User: The target is the phospholipase/carboxylesterase from Corynebacterium.

Target sequence: MPAEVSQRTVNAAGRERTYTVSTPHDADEPLPVIIAFHGRGGTGESFLTGTGLDDAPAIVAAPDGVGGAWAPAPYADTTLKDETAFIEAIVADVKATFPAENSQVYLVGFSNGGGLATAAAAAHPDRYAGVATVAAAVRTDPAQFTTGEAIDYLNIHGTSDIRVPYDGELRGTSDRIYGADDVVAAFRKRNGDAGRVEHLAVDGMGHGWPAGSGADSVDVTEEILSFFGLSALP

Starting binder sequence: MSYSPEMQRRAERLKAVLRRKGIDPDSELGRAILEEVFRLYEANNSGYGFSGDDDDSSSSLDSDESIYRQVRIALRLLLAKARAR

Structure prediction before any mutation:
């Protein structure tokens, strides 16, 4: 059953920003919220429909990055402060417009957007029930993630990813992308026994969002929804 | 395997990178790396409709930077396979 989809505009950090939002048809109770961040050069609309997150049993907001990009990447025209303000504006707009669950806001990010999702969740763990990332380009030093309130964290990353290497890399002289193992280890230290950390290091997976077709393929959307306790069928 | 002109150009660039690293492309190791790089390329051109929303950098898969990264990753994966035996 296709969800209802619309475009919305908010003002945040002195800028007009946009997001695409989907809601399940005929919802009769408050719903959790997912905020889903596309990769570099993407849009909220294409990400929402392309991933199938628009079929989730949730209100899913897929915002548009300025110039198709997210802080703290060196090519972004925004700051983490700007993106944090935007996320809060989205949450406020969703809660004013849709039947939203206050304690269940989840962050999801792909590639460039995975870096934002990770940093935002670590900085504001009291605001989010969990975060999941796919092929995340994490540019925040994992040492910054090792302390603070626990937050449920799922990291999905392909070992054959040649666009955002699983082990990380230094680009040029100062643009560090941190490896998946280091980011996961930091969240395990942060959470101790107080929160979940799950890590899917997927052998043979490249840079993408597979839908589970073919042998040994991963259904990334279903893995994320299952991790959040939001699988579509009861 | 049939090779398009594009694939042939990529293979020659890969071989040049191997030679610069001191690896004979016709050696057993060189052939293994080339084969692994083609698997990497295929793995990164499949999946869910993100060809225009594709990566964290603006580099094409055929740029020199990307080719060096592909060889590095291929070596890591071959080493991991050898250790698993």
């Amino acid at each position: 059953m296709p969800a209802e989809v619309s475009q919305r505009t908010v003002n945040a950090a002195g800028r007009e920003r946009t997001y695409t939002v989907s809601t399940p048809h005929d919802a009769d109770e408050p719903l959790p919220v997912i905020i889903a961040f596309h990769g570099r050069g993407g849009t909220g609309e294409s990400f929402l429909t392309g991933t199938g997150l628009d079929d989730a049993p949730a209100i899913v907001a897929a915002p548009d990055g300025v110039g198709g990009a997210w802080a703290p990447a060196p090519y972004a025209d925004t700051t983490l402060k700007d993106e944090t303000a935007f996320i809060e504006a989205i949450v406020a707009d969703v809660k004013a417009t849709f039947p939203a669950e206050n304690s269940q806001v989840y962050l999801v990010g792909f590639s460039n957007g995975g870096g934002l999702a990770t940093a935002a969740a670590a900085a504001h763990p009291d605001r989010y029930a969990g975060v999941a990332t796919v092929a995340a380009a994490v540019r925040t030093d994992p040492a910054q993630f090792t302390t603070g309130e626990a937050i449920d964290y799922l990291n999905i990353h392909g070992t054959s990813d040649i666009r955002v290497p699983y082990d990380g890399e230094l680009r040029g002289t100062s643009d560090r992308i941190y490896g998946a193992d280091d980011v996961v280890a930091a969240f395990r230290k942060r959470n101790g026994d107080a929160g979940r950390v799950e890590h899917l290091a997927v052998d043979g997976m490249g840079h993408g969002w597979p839908a589970g077709s073919g042998a040994d393929s991963v259904d990334v959307t279903e893995e994320i929804l299952s991790f959040f306790g939001l699988s579509a069928l009861p | 395997m049939s090779y398009s002109p594009e694939m042939q150009r990529r293979a020659e660039r890969l071989k040049a990178v191997l030679r610069r690293k001191g690896i004979d492309p016709d050696s057993e190791l060189g052939r293994a790396i080339l084969e692994e790089v083609f698997r990497l390329y295929e793995a990164n051109n499949s999946g869910y409709g993100f060809s225009g929303d594709d990566d964290d950098s603006s580099s094409s898969l055929d740029s020199d930077e990307s080719i060096y990264r592909q060889v590095r990753i291929a070596l890591r994966l071959l080493l991991a396979k050898a250790r698993a035996r």

Model: All structures and outcomes here are computed by a structural model, so they are plausible but have not been measured.

User: In round 1, what do the binder mutations Leu40Tyr and Ser57Glu do?

Model: Predicted affinity falls sharply. Leu40, in helix 2, rests against target Ser160 and Ile162, while loop residue Ser57 only grazes the target. Tyrosine may be too bulky, but the variant cannot be placed reliably, so the cause is uncertain.

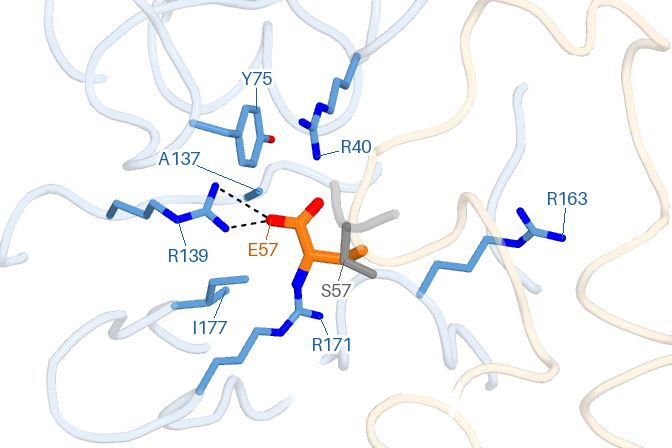
Ser57Glu near target Arg40 and Arg171, with the old side chain gray, the new one orange and target residues blue. These views use one predicted model apiece and draw its polar contacts as dashes; the text follows the consensus of the predictions, so the two can differ.

User: What about Arg69Glu and Ile73Tyr, in helix 4?

Model: This pair ranks far worse. Arg69 lies along target Ile162 and Pro165 and forms a salt bridge with Glu169; glutamate disengages, plausibly through charge repulsion. Tyr73 hydrogen-bonds to the backbone of target Thr159 but gives up isoleucine's contact with Pro165.

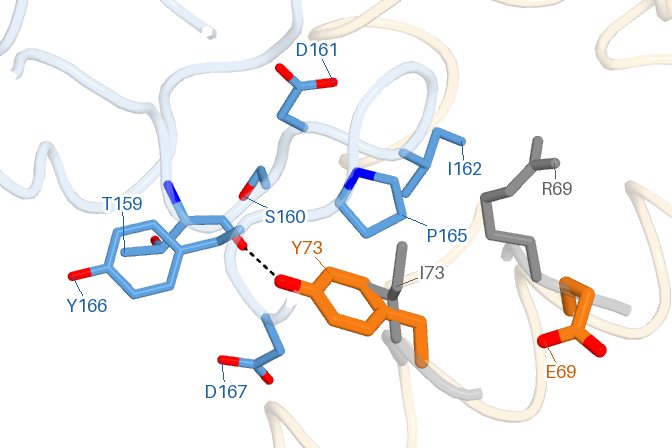
Arg69Glu and Ile73Tyr beside target Thr159, Ile162 and Pro165.

User: And Gly49Arg with Phe50Ile, in the long loop?

Model: The variant is expected to be a stronger binder and becomes the parent sequence. Where glycine made no lasting contact, Arg49 reaches target Gly50, Thr51 and Ala211. Ile50 keeps phenylalanine's hydrophobic contacts with target Phe47, Phe110 and Trp209. Both new residues form backbone hydrogen bonds with Trp209, which probably anchor the loop.

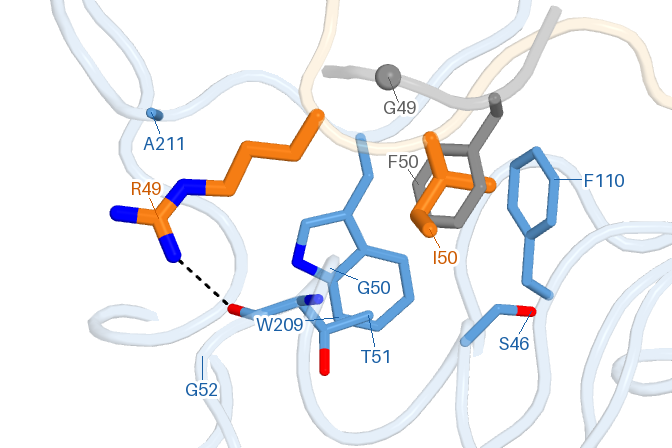
Gly49Arg and Phe50Ile near target Thr51, Phe110 and Trp209.

User: Round 4 combines Leu40Lys, Tyr48Lys, Ile50Ser and Arg72Lys. What happens?

Model: They are expected to hurt badly, and no dependable binding mode emerges. In the parent sequence, binder Tyr48 lies along target Gly206 through Pro210, and Arg72, in helix 4, pairs with target Asp167 and Glu169. Making positions 40, 48 and 50 polar or charged probably removes much of the hydrophobic grip.

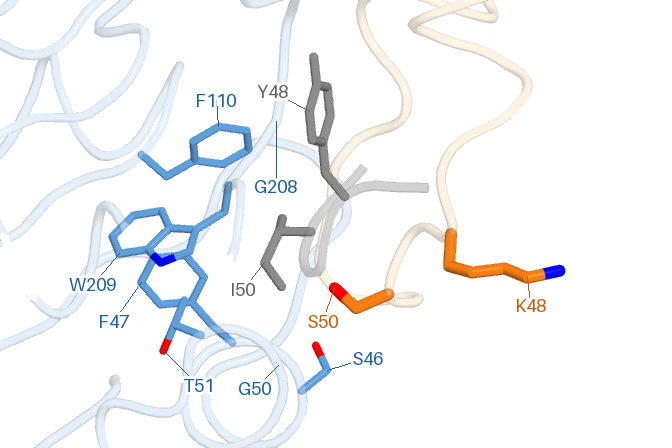
Tyr48Lys and Ile50Ser, laid onto the earlier pose, near target Phe47, Phe110 and Trp209.

User: How do Tyr41Val and Asp53Gln fare?

Model: Predicted affinity is about unchanged, and the parent sequence stays. Position 41, in helix 2, does not engage the target either way. In the loop, Gln53 trades aspartate's hydrogen bond to target Ser111 for contact with His38, Gly39, Gly42 and Phe110. Binder Ile50 loses its backbone bond, so gains and losses may cancel.

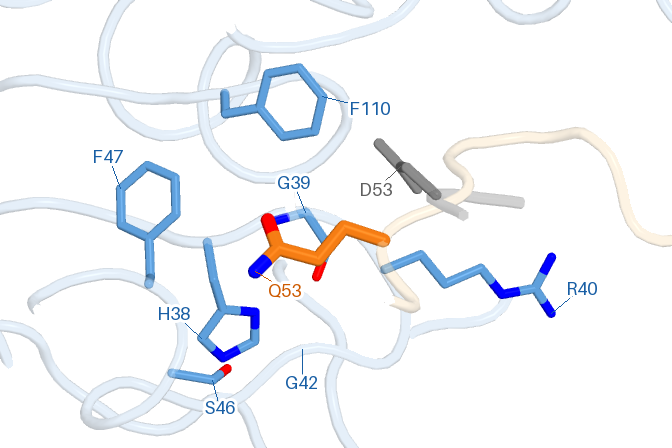
Asp53Gln beside target His38, Gly39, Gly42 and Phe110.

User: What comes of Ala43Leu, Tyr48Met, Arg49Tyr and Leu77Met?

Model: This is expected to be a much weaker binder. Met48 still touches target Trp209 but loses tyrosine's hydrogen bond to the Gly206 backbone, and binder residues 49 and 50 both lose their backbone bonds to Trp209. On the helices, Leu43 meets target Gly206 and Met77 stays peripheral. The loosened loop is a likely cause.

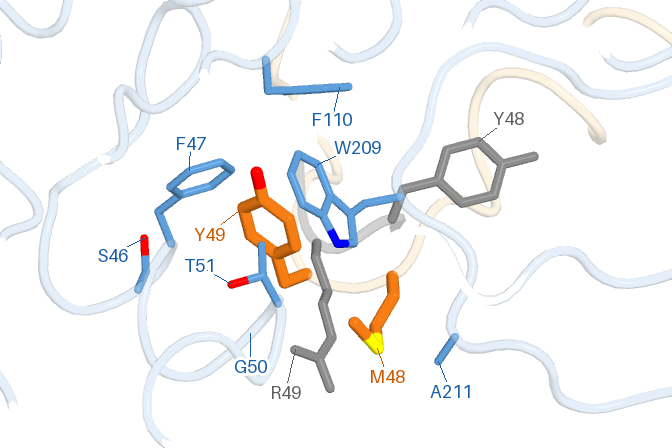
Tyr48Met and Arg49Tyr near target Thr51 and Trp209, with the old binder laid onto the new pose.

User: Round 7 tries Leu40Glu and Asp55Lys. What is the result?

Model: It ranks far worse, with no trustworthy structure of the complex. Glutamate would bring charge against hydrophobic target Ile162, where leucine sat. Loop residue Asp55 hydrogen-bonds to target Arg171, so lysine there may be repelled.

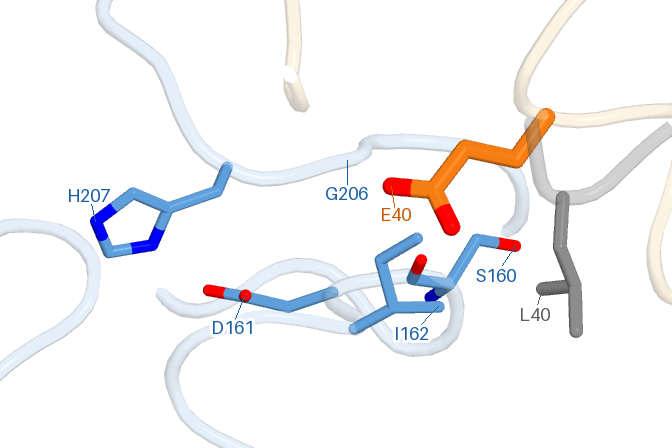
Leu40Glu, laid onto the earlier pose, near target Ser160 and Ile162.

User: What about Arg49Gly with Arg72Leu?

Model: Predicted affinity falls steeply. Both positions let go of the target: Gly49 loses its hold on Thr51, Trp209 and Ala211, and uncharged Leu72 cannot pair with Asp167 or Glu169. Binder Tyr48 also leaves target Gly206, suggesting that Arg49 helps seat its neighbor.

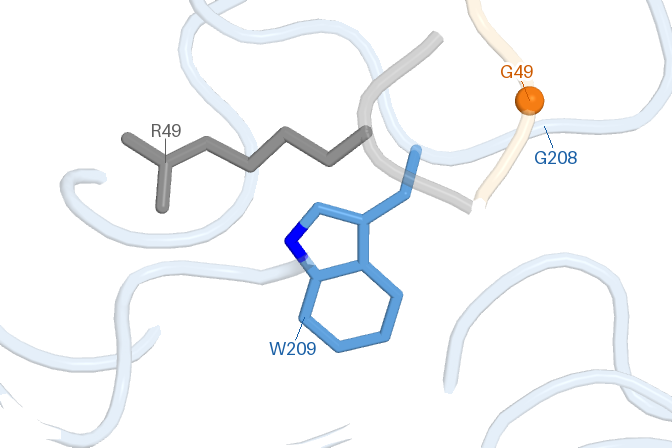
Arg49Gly near target Gly208 and Trp209, with the old binder laid onto the new pose.

User: And Asp53Gln, Arg69Ser, Arg76Lys and Arg85Gln together?

Model: These are expected to help, and all carry into the new parent sequence. Ser69 hydrogen-bonds to target Glu169 without placing a positive charge near Arg171, as arginine did. Lys76, also in helix 4, keeps the salt bridge to target Asp167. Gln53 loses the bond to target Ser111, and the terminal residue 85 stays unengaged. Relieved repulsion may contribute, but no single mutation can be credited.

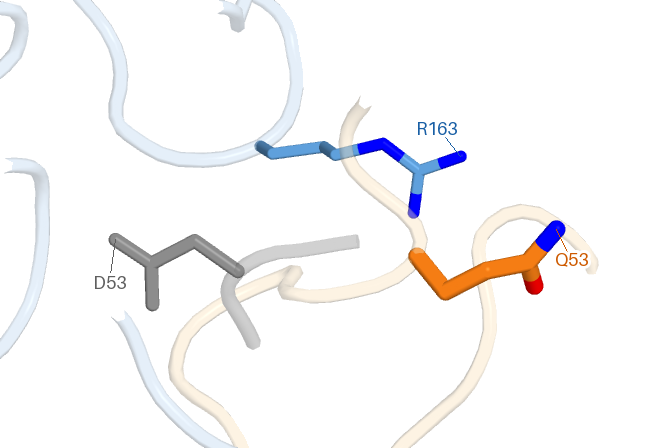
Asp53Gln near target Arg163, with the old binder laid onto the new pose.

User: In round 10, what do Gln70Arg and Leu77Glu do to helix 4?

Model: They are expected to hurt greatly. Gln70 touches target Ile162; arginine adds a salt bridge to Glu169 but approaches positively charged Arg171. Glu77 hydrogen-bonds to target Ser160, which leucine only brushed. Meanwhile binder Asn44 loses its bonds to the Ser160 and Ile162 backbone, so the new contacts may come at helix 2's expense.

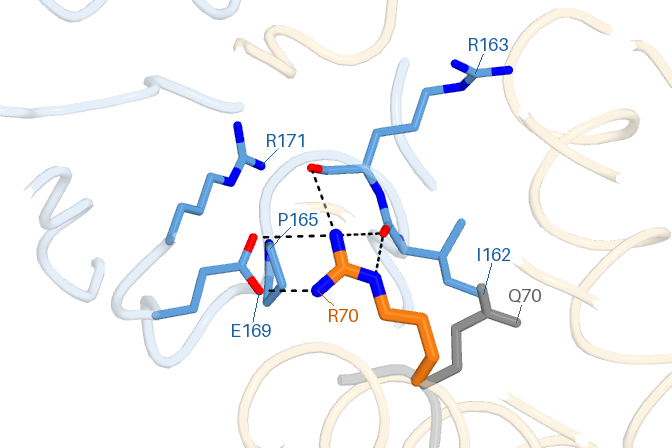
Gln70Arg among target Ile162, Glu169 and Arg171.

User: How about Ser69Phe and Ile73Leu?

Model: The variant ranks worse. Phe69 covers target Ile162 and Pro165 but cannot form serine's hydrogen bond to Glu169. Leu73 leaves that hydrophobic pair for Ser160, hinting that isoleucine's shape fits it better.

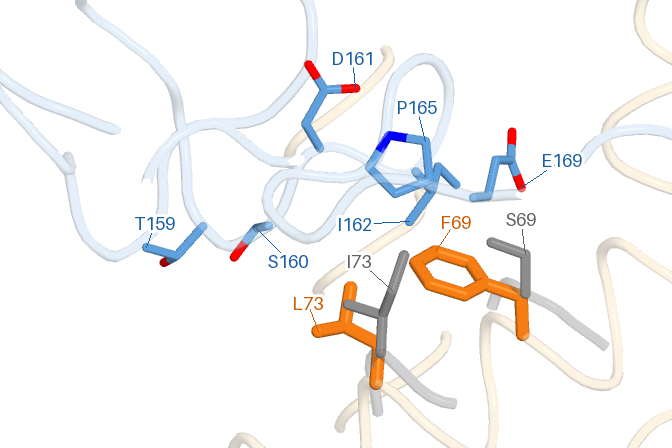
Ser69Phe and Ile73Leu near target Ser160, Ile162, Pro165 and Glu169.

User: What happens with Tyr48Phe and Arg49Leu?

Model: A weaker binder is expected. Lacking the hydroxyl, Phe48 cannot hydrogen-bond to the target Gly206 backbone, and it touches only Gly50 and Trp209. Leu49 loses arginine's bonds to target Trp209 and Ala211. Hydrophobicity alone seems insufficient here.

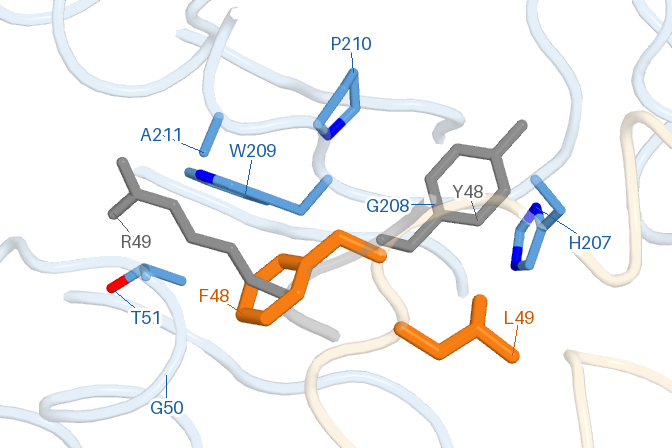
Tyr48Phe and Arg49Leu around target Gly50, Trp209 and Ala211.

User: And Leu40Gln with Glu65Asp?

Model: Predicted affinity falls a long way. Polar Gln40 still meets target Ile162 but leaves Ser160. In helix 4, Glu65 touches target Arg171 and hydrogen-bonds to the Gly172 backbone; aspartate does neither, probably because it is too short.

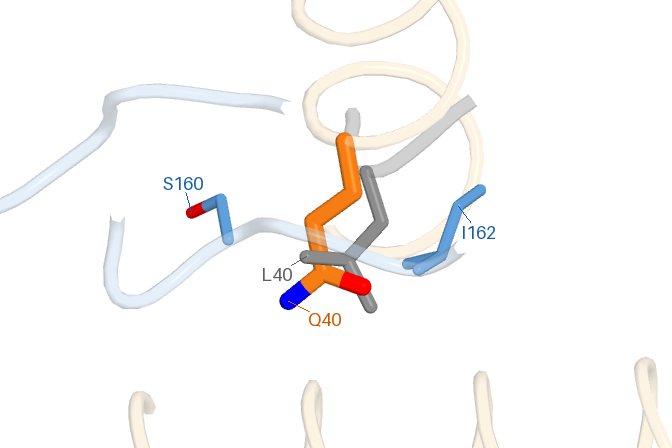
Leu40Gln beside target Ser160 and Ile162.

User: Round 14 makes Asp54Asn and Asp56Tyr in the loop. How does it fare?

Model: It ranks about level with the parent sequence, which is retained. Residue 54 moves from target Arg40, Ser111 and His207 to Arg163. Tyr56 touches target Arg40 and Arg171 but loses aspartate's salt bridges to Arg139 and Arg171. New contacts from binder Gln53 to target Gly39 and Phe110 may compensate.

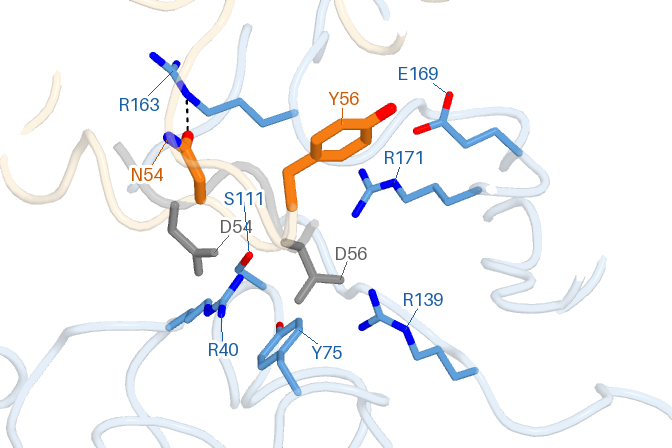
Asp54Asn and Asp56Tyr near target Arg40, Arg139, Arg163 and Arg171.

User: What about Ser69Gly and Gln70Lys?

Model: They rank far worse. Gly69 loses the hydrogen bond to target Glu169 and may destabilize helix 4, while Lys70 touches target Ile162 as glutamine did. Binder Glu65 and Arg49 also lose hydrogen bonds, but the contacts only partly explain so large a drop.

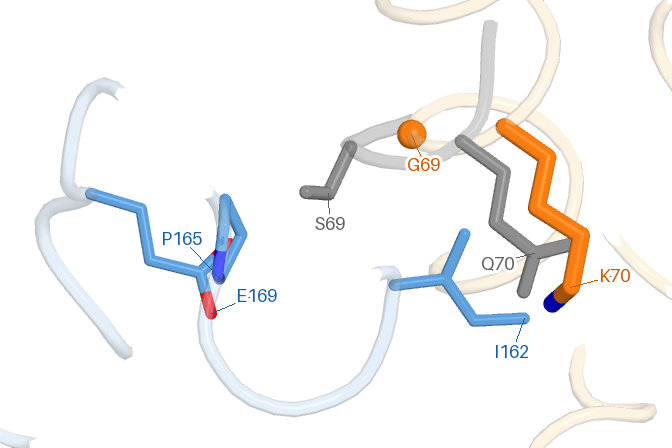
Ser69Gly and Gln70Lys near target Ile162, Pro165 and Glu169.

User: What do Asp56Ile and Ser60Glu do?

Model: Predicted affinity rises, making this the parent sequence. In helix 3, previously unengaged residue 60 gains a salt bridge to target Arg40. Ile56 lies against target Arg163 and Arg171, while binder Asp55 takes over Asp56's bonds to target Tyr75, Arg139 and Arg171. The loop apparently shifts to keep an acid in that basic site, though the mutations' effects cannot be separated.

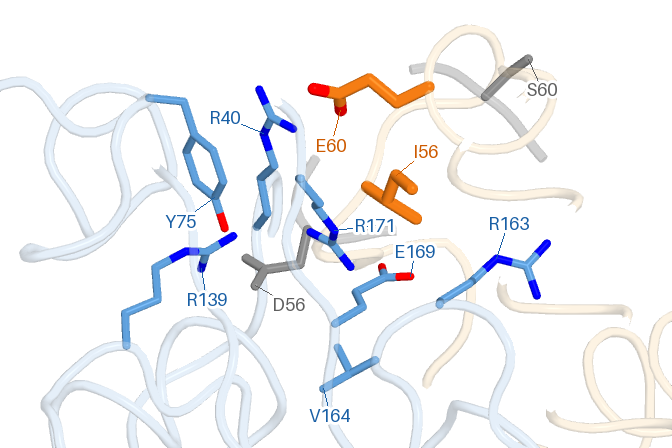
Asp56Ile and Ser60Glu near target Arg40, Arg163 and Arg171.

User: Which design is best overall, and what does this target want?

Model: The round 16 design ranks far better than the start, with a confidently predicted interface. It carries Gly49Arg, Phe50Ile, Asp53Gln, Asp56Ile, Ser60Glu, Arg69Ser, Arg76Lys and Arg85Gln.

Final sequence: MSYSPEMQRRAERLKAVLRRKGIDPDSELGRAILEEVFRLYEANNSGYRISGQDDISSSELDSDESIYSQVRIALKLLLAKARAQ

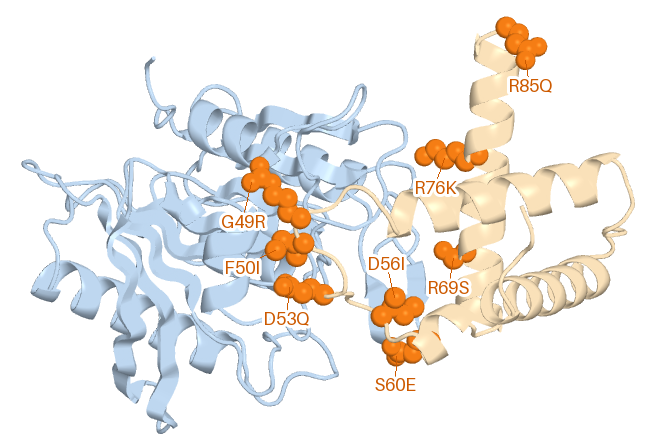
The final complex, with the target pale blue, the binder pale orange and side chains that differ from the start as orange spheres.

The predictions favor hydrophobic binder residues Leu40, Leu61 and Ile73, together with Gln70, around target Ile162, and Asn44 bonding to the nearby target backbone. Around target Trp209, they favor Tyr48 for its ring and hydroxyl, Arg49 for its reach and hydrogen bonds, and hydrophobic Ile50.

Elsewhere they favor complementary polar groups. Binder Asp54, Asp55 and Glu60 face the target's arginines, Glu65 reaches target Gly172, Ser69 bonds to target Glu169, and positive residues at 72 and 76 lie by the target's acidic stretch from Asp167 to Glu169.

Since mutations come in groups, the warnings are tentative. The predictions disfavor replacing binder Leu40, Tyr48, Arg49 or Ile73, shortening Glu65, putting glutamate, phenylalanine or glycine at 69, and adding positive charge at 55 or 70.